The target is an Activator of Hsp90 ATPase homologue 1/2-like C-terminal domain-containing protein from Hyphomicrobiales, or possibly one domain of it.

Target sequence: MSKPDYVYVTYIEATAEKLWHALTSGDFTERYWFGYRATSDWKVGSPFRLVKDGRSAVEGEVLTVEPPNRLAYSWDVVKDGAAREQTSRVTFDIEPRGRVVKLTVTHDNLGPKTLRDISGGWPMVIASLKSFLETGRELPADLPASGAREASHA

Starting minibinder, 68 residues: RRPFMTERELRSYIRREIRKYGVSRDDRDFYLQFFMRAYEKHDDEEAFRRLVRKFLEKYAEYARARRR

The predicted pose of the binder on its target:
Amino acid sequence: MSKPDYVYVTYIEATAEKLWHALTSGDFTERYWFGYRATSDWKVGSPFRLVKDGRSAVEGEVLTVEPPNRLAYSWDVVKDGAAREQTSRVTFDIEPRGRVVKLTVTHDNLGPKTLRDISGGWPMVIASLKSFLETGRELPADLPASGAREASHA
Amino acid sequence: RRPFMTERELRSYIRREIRKYGVSRDDRDFYLQFFMRAYEKHDDEEAFRRLVRKFLEKYAEYARARRR
Repeated sequence: MSKPDYVYVTYIEATAEKLWHALTSGDFTERYWFGYRATSDWKVGSPFRLVKDGRSAVEGEVLTVEPPNRLAYSWDVVKDGAAREQTSRVTFDIEPRGRVVKLTVTHDNLGPKTLRDISGGWPMVIASLKSFLETGRELPADLPASGAREASHA
Repeated sequence: RRPFMTERELRSYIRREIRKYGVSRDDRDFYLQFFMRAYEKHDDEEAFRRLVRKFLEKYAEYARARRR
């Protein structure tokens, strides 16, 4: 069993249920994920899509649904004309710790381009998620040119 | 045609729905603020009420999945 290629750990003052809801509702992700809606039926085997302005940036398949503690789906970046990389996998682990939850994001089986993109992206998205859950306000949208590239994904 | 709710009416409506769906005391302010901001973007009261119901039904579903 290989080690994950990327691991990000943070602590959020939130209930596990609120965090789960924020990960699985496109109306929530649209706020903290800089306009991207996470779209799925959230059943194992169902399609997953990350959509902005009617276009998928990421597509995949739901792999694990164990509310409120574990969510996983595959991750295939949708790009025009660019060489495609192998499908990767994202896992969210949610561990209640009193008044906070520990959130661990694991992203493995990454190709080098996707690793570069998500290494900049996950910290921004998760910081925005934390701000959103703790204060009701997500981080401001990034600058148009740089921020869009970096809204965590393609 | 329906008139838009006043701020006082909106808060009262949202709080009632939050309690109806059993949102924990620690989460109530978060959902209240979320829906208050969402209301600003809706020009159709029924669409807003559907948003509120849809969201709170999902919360209740997740809460039931954890019940002992």

The site is largely helical. Target Trp20, His21, Phe28, Phe132 and Leu133 offer rings and nonpolar surface, accompanied by charged Glu17, Lys18, Asp27 and Arg31. The binder meets it with helices 2 and 3. All structures and binding changes here are computed predictions, not measurements.

## Round 1: L51K

Binder Leu51, in helix 3, only grazes target Asp27. All told, the L51K variant is predicted to bind more strongly than the start and becomes the running best. Lys51 forms a salt bridge with that aspartate, so the gain likely comes from offering an acidic group a complementary charge.

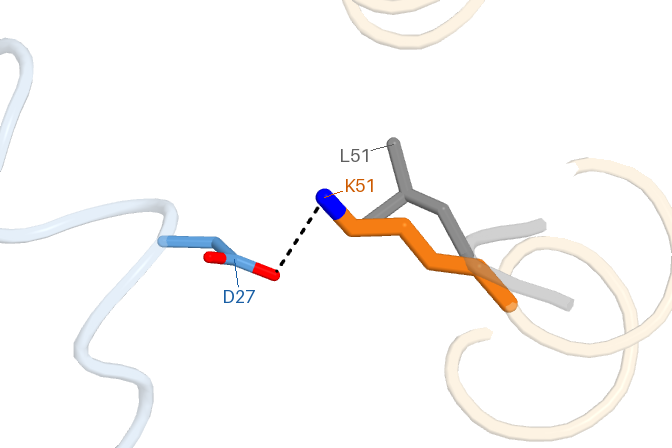
L51K beside target Asp27, with the old side chain gray, the new one orange and target residues blue. Throughout, dashed lines are the polar contacts of just the one model drawn; only those that persist from model to model count as bonds in the text.

## Round 2: Y62I

Binder Tyr62, in helix 3, rests against target Glu17, Trp20 and His21. On evaluation, Y62I is predicted to bind more strongly than the running best and is carried forward. Ile62 touches the same residues. A compact aliphatic group may fit more comfortably, but the contacts alone do not explain the gain.

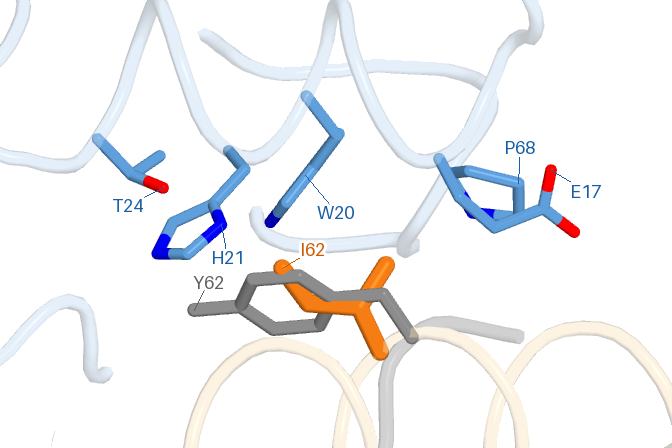
Y62I with target Glu17, Trp20, His21, Thr24 and Pro68.

## Round 3: D27Q+K51S

Binder Asp27, in helix 2, hydrogen-bonds to target Thr15 and lies against Lys18, while binder Lys51 pairs with the target's own Asp27. Variant D27Q+K51S is modelled as a severely compromised binder and is dropped. It has no reliable placement on the target. Both replacements alter polar contacts, and this round cannot apportion the loss.

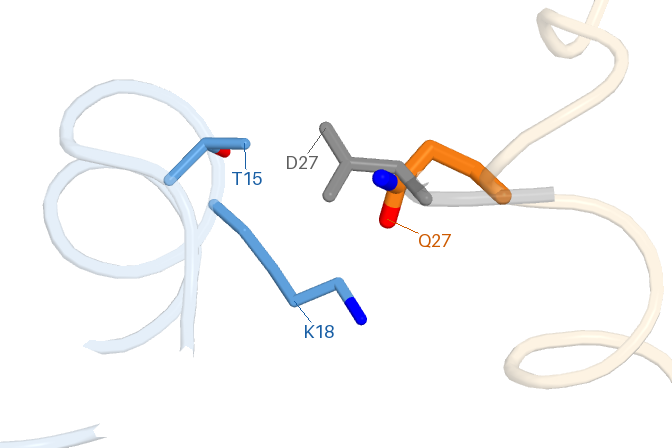
D27Q with target Thr15 and Lys18.

## Round 4: D27Q

Binder Asp27, which contacts target Thr15 and Lys18, is now replaced alone. All told, the D27Q variant is expected to bind far more weakly, so the aspartate stays.

Gln27 still touches target Lys18 but loses the Thr15 hydrogen bond. Elsewhere, binder Phe34 and Arg37 gain contact with target Arg31, while helix 3 loses contacts with target Glu17, Pro67 and Pro68. The short acidic side chain may therefore help set the position of the whole binder.

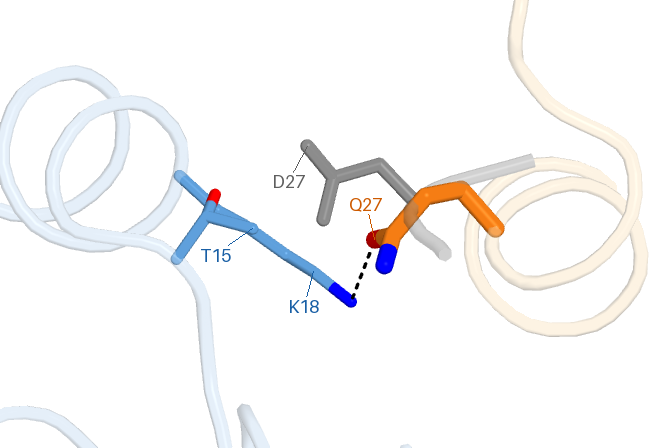
The single replacement D27Q beside target Thr15 and Lys18.

## Round 5: K51E

This replacement reverses the charge of binder Lys51, the salt-bridge partner of target Asp27. On evaluation, K51E is predicted to bind more weakly than the running best and is discarded. Glu51 puts two negative charges close together, and the likely repulsion agrees with round 1.

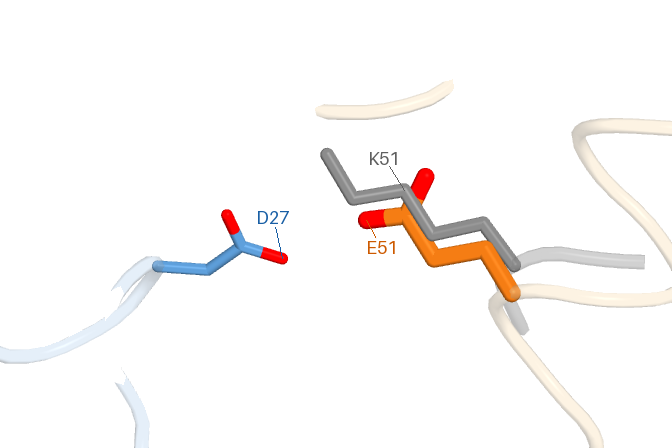
K51E beside target Asp27.

## Round 6: F30M

Binder Phe30, in helix 2, nestles among target Lys18, Phe28, Phe132 and Leu133. Variant F30M behaves in the prediction as a much weaker binder, and Phe30 stays.

Met30 reaches the same residues. Binder Phe34 and Arg37 add contacts with target Arg31, and that binder arginine also pairs with target Glu138. The contacts thus do not explain the loss, though a flexible methionine may fill this hydrophobic patch less well than a rigid ring.

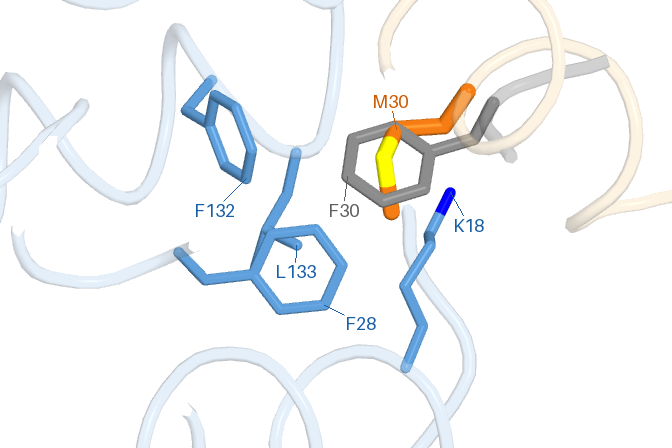
F30M among target Lys18, Phe28, Phe132 and Leu133.

## Round 7: F55K

Binder Phe55, in helix 3, lies against target His21, Ser25, Asp27 and Phe28. All told, the F55K variant is predicted to bind about as well as the running best and is not adopted.

Lys55 keeps these neighbours, now with a hydrogen bond to target Ser25 and a salt bridge to target Asp27. Binder Gln33 also reaches target Gly136. The polar gains may simply offset the loss of the ring.

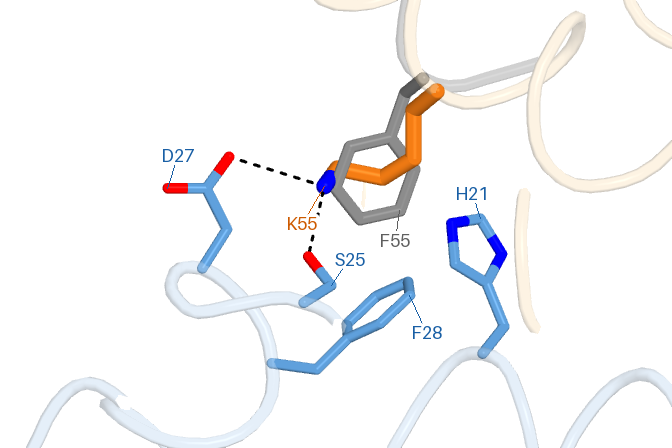
F55K with target His21, Ser25, Asp27 and Phe28.

## Round 8: F55W

Tryptophan now replaces binder Phe55 at its contact with target His21, Ser25, Asp27 and Phe28. On evaluation, F55W has far weaker computed binding than the running best and is set aside. No dependable bound arrangement emerges. Since flexible lysine is tolerated, the bulky, rigid indole is plausibly too large here.

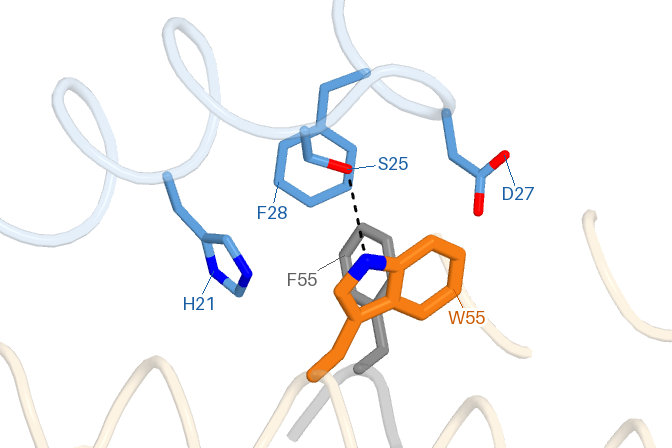
F55W with target His21, Ser25, Asp27 and Phe28.

## Round 9: K58E

Binder Lys58, in helix 3, leans on target His21. Variant K58E is modelled as an improved binder and becomes the running best. Glu58 retains the contact and adds a hydrogen bond to the histidine. A carboxylate is a good acceptor for an imidazole NH, which probably accounts for the gain.

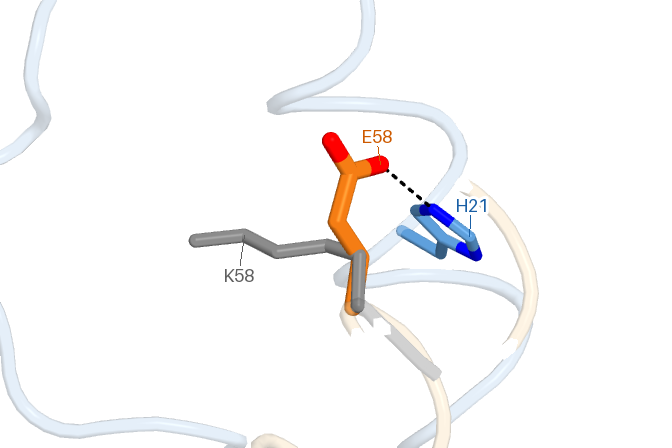
K58E beside target His21.

## Round 10: R66V

Binder Arg66, late in helix 3, touches target Pro68 and forms a salt bridge with target Glu17. All told, the R66V variant shows little change in predicted binding, and Arg66 stays. Val66 touches both residues without the charge pair, suggesting that this bridge contributes little.

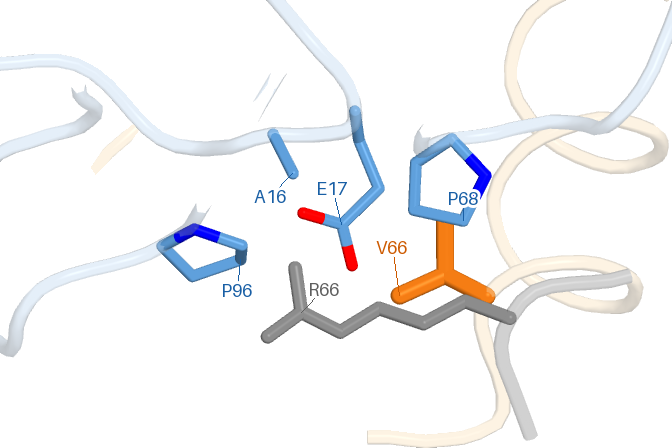
R66V with target Ala16, Glu17, Pro68 and Pro96.

## Round 11: A63R

Binder Ala63, in helix 3, scarcely reaches target Glu17. On evaluation, A63R is expected to bind about as strongly as the running best and is not kept. Arg63 lies against the glutamate but forms no salt bridge, and the added contact appears to be worth little.

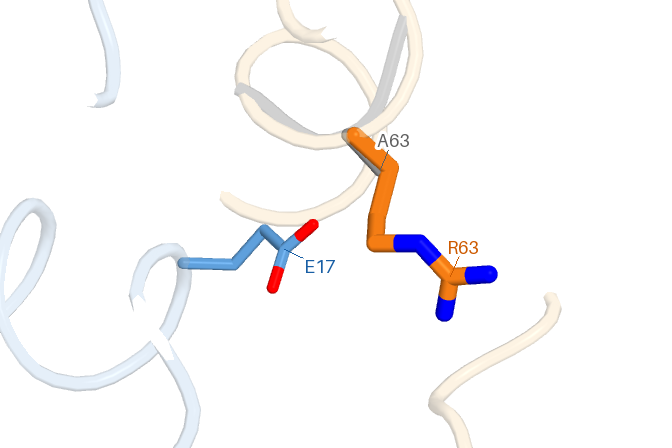
A63R beside target Glu17.

## Round 12: H42Y+F55I

Binder His42 sits in a loop without lasting target contact, while binder Phe55 touches target His21, Ser25, Asp27 and Phe28. Variant H42Y+F55I behaves in the prediction as an improved binder, and both replacements are carried forward.

Tyr42 likewise has no persistent partner, and Ile55 touches only target Asp27 and Phe28. Binder Lys54 gains a salt bridge to that aspartate, and binder Lys51 settles against it, though close to the positive target Arg37. Binder Tyr59 loses contact with target Glu17. The smaller isoleucine may let the lysines approach, but neither replacement is tested alone, so the credit stays with the pair.

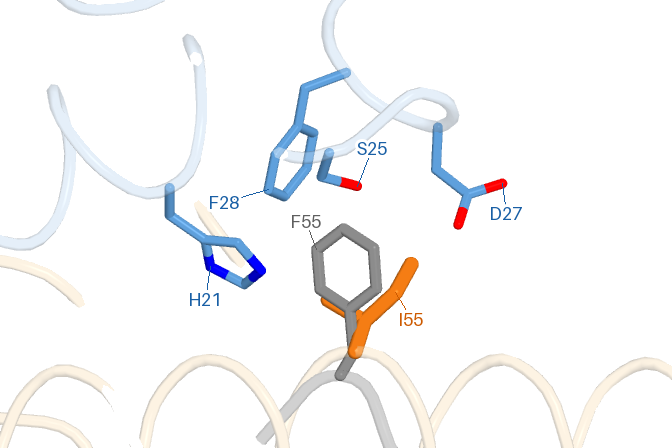
F55I with target His21, Ser25, Asp27 and Phe28.

## Round 13: Y31M+F34Q

In helix 2, binder Tyr31 hydrogen-bonds to target His21 and touches Phe28. Binder Phe34 contacts target Asp27, Phe28, Arg31 and Phe132. All told, the Y31M+F34Q variant is predicted to bind far more weakly and is dropped. Its position on the target is uncertain. Removing both rings and the hydroxyl probably disrupts central packing, although the separate effects are unknown.

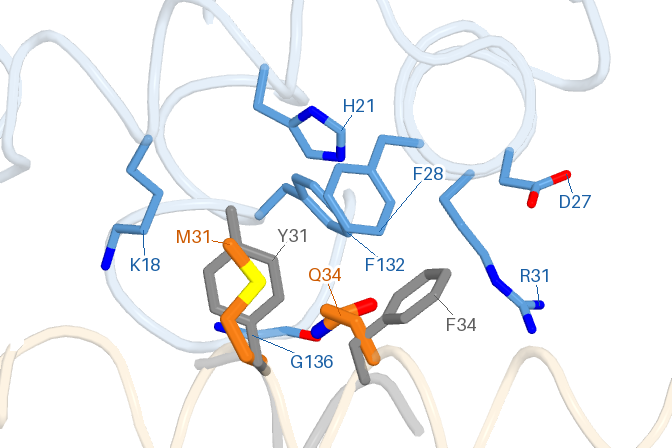
Y31M+F34Q with target residues including His21, Phe28, Arg31 and Phe132.

## Round 14: K54H

Binder Lys54, in helix 3, forms a salt bridge with target Asp27. On evaluation, K54H roughly matches the running best in computed binding, and Lys54 stays. His54 makes no stable target contact. The bridge seems dispensable, perhaps because binder Lys51 already pairs with the same aspartate.

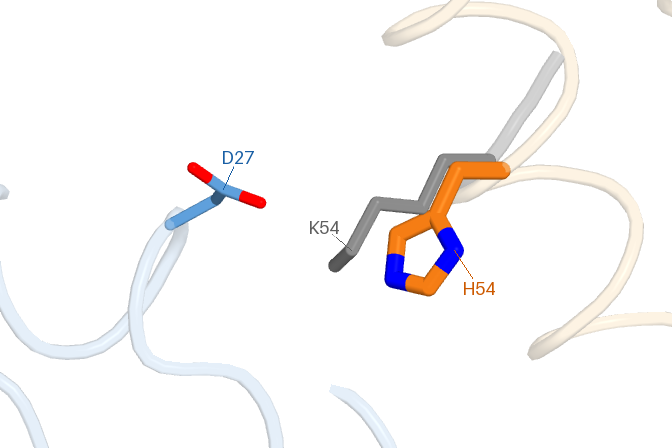
K54H beside target Asp27.

## Round 15: Y31Q+F34R

Binder Tyr31 and Phe34 together cover target His21, Asp27, Phe28, Arg31 and Phe132. Variant Y31Q+F34R is modelled as a greatly compromised binder and is discarded. It cannot be placed with confidence. Polar side chains likely suit the target's phenylalanines poorly, echoing round 13, but again neither replacement is isolated.

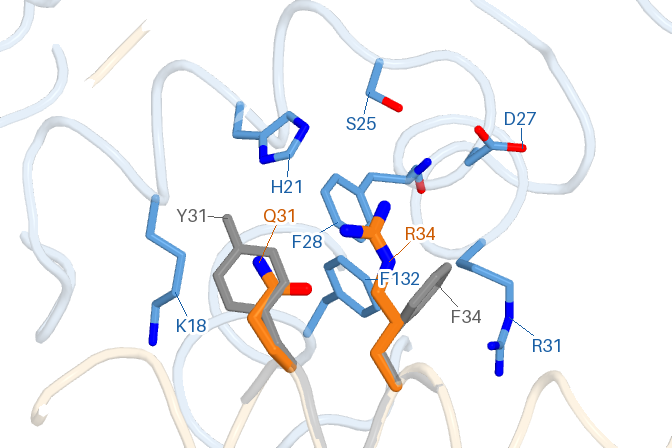
Y31Q+F34R laid onto the earlier design's pose, with target residues including His21, Phe28, Arg31 and Phe132.

## Round 16: R37E+K51S

Binder Arg37, in helix 2, hydrogen-bonds to the backbone of target Gly136 and lies near target Arg31 and Arg137, touching the latter. Binder Lys51 bridges to target Asp27, near the target's own Arg37. All told, the R37E+K51S variant is expected to bind much like the running best and is not adopted.

Glu37 forms salt bridges with target Arg31 and Arg137, while Ser51 has no regular partner. A gain at one position may cancel a loss at the other.

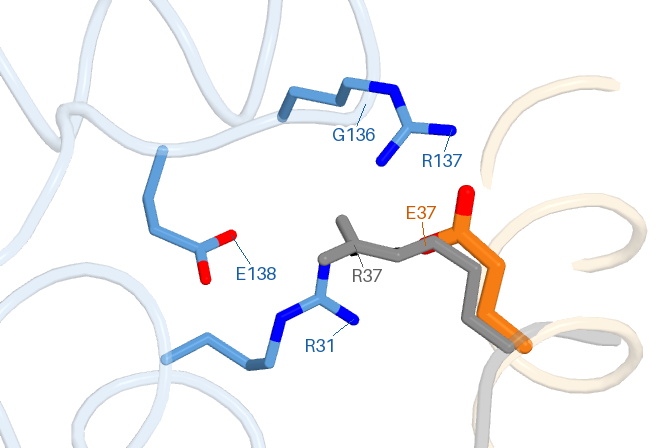
R37E with target Arg31, Gly136, Arg137 and Glu138.

## Round 17: Y31F+R37L

Binder Tyr31 hydrogen-bonds to target His21 and touches Phe28, while binder Arg37 engages target Gly136 and Arg137. On evaluation, Y31F+R37L is predicted to bind far more weakly than the running best and is dropped.

Phe31 keeps only target Phe28, and Leu37 merely brushes target Arg31. Binder Asp27 gains a salt bridge with target Lys18, apparently too little to compensate. Since round 16 tolerates replacing binder Arg37, the missing tyrosine hydroxyl is a reasonable suspect, but the leucine could also be responsible.

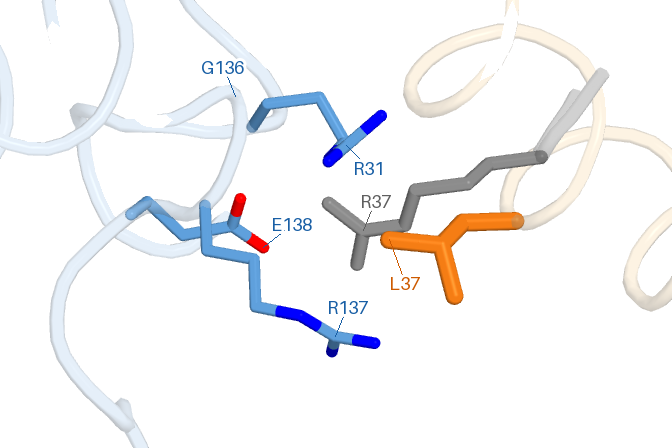
R37L with target Arg31, Gly136, Arg137 and Glu138.

## Round 18: K54E

This replacement reverses the charge of binder Lys54, which pairs with target Asp27. Variant K54E is modelled as a binder roughly equivalent to the running best and is not kept. Glu54 sits near the like-charged aspartate at little apparent cost. Together with round 14, this suggests that charge matters less here than at binder position 51.

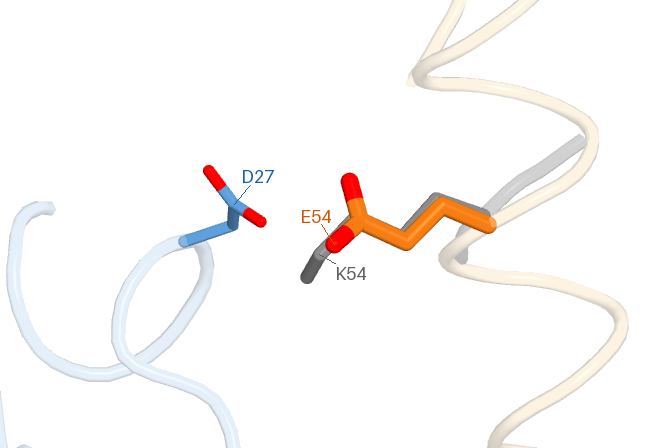
K54E beside target Asp27.

## The final design

The overall best comes from round 12 and carries H42Y+L51K+F55I+K58E+Y62I. It is predicted to bind far more strongly than the start, with a confidently modelled interface.

Final sequence: RRPFMTERELRSYIRREIRKYGVSRDDRDFYLQFFMRAYEKYDDEEAFRRKVRKILEEYAEIARARRR

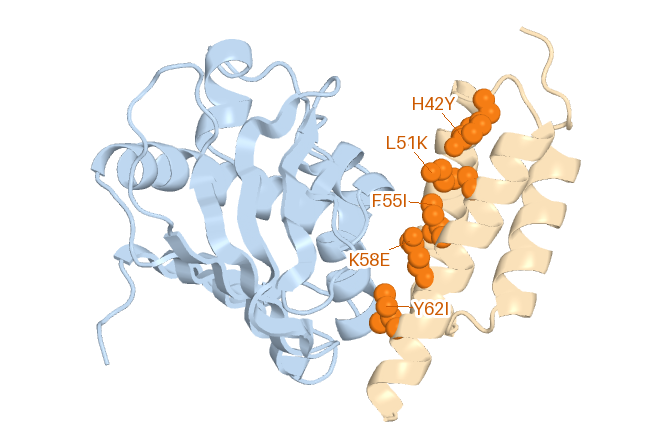
The final complex, with the target pale blue, the binder pale orange and side chains that differ from the start as orange spheres.

## What the predictions favor

On binder helix 2, the predictions favor aromatic Phe30, Tyr31 and Phe34 over the target surface around Phe28 and Phe132, plus binder Asp27 hydrogen-bonded to target Thr15. Single replacements support positions 27 and 30, whereas the evidence for 31 and 34 comes from pairs.

On helix 3, they favor lysine at 51 facing target Asp27, glutamate at 58 facing target His21, and compact, nonpolar isoleucine at 62. Isoleucine at 55 is favored in company with Tyr42. Binder positions 54, 63 and 66 tolerate the replacements tried, so an extra contact or salt bridge need not improve predicted binding.

The changes to avoid in the binder are glutamine at 27, methionine at 30, a negative charge at 51, a ring as large as tryptophan at 55, losing the rings at 31 and 34 together, and removing the hydrogen-bonding groups at 31 and 37 together.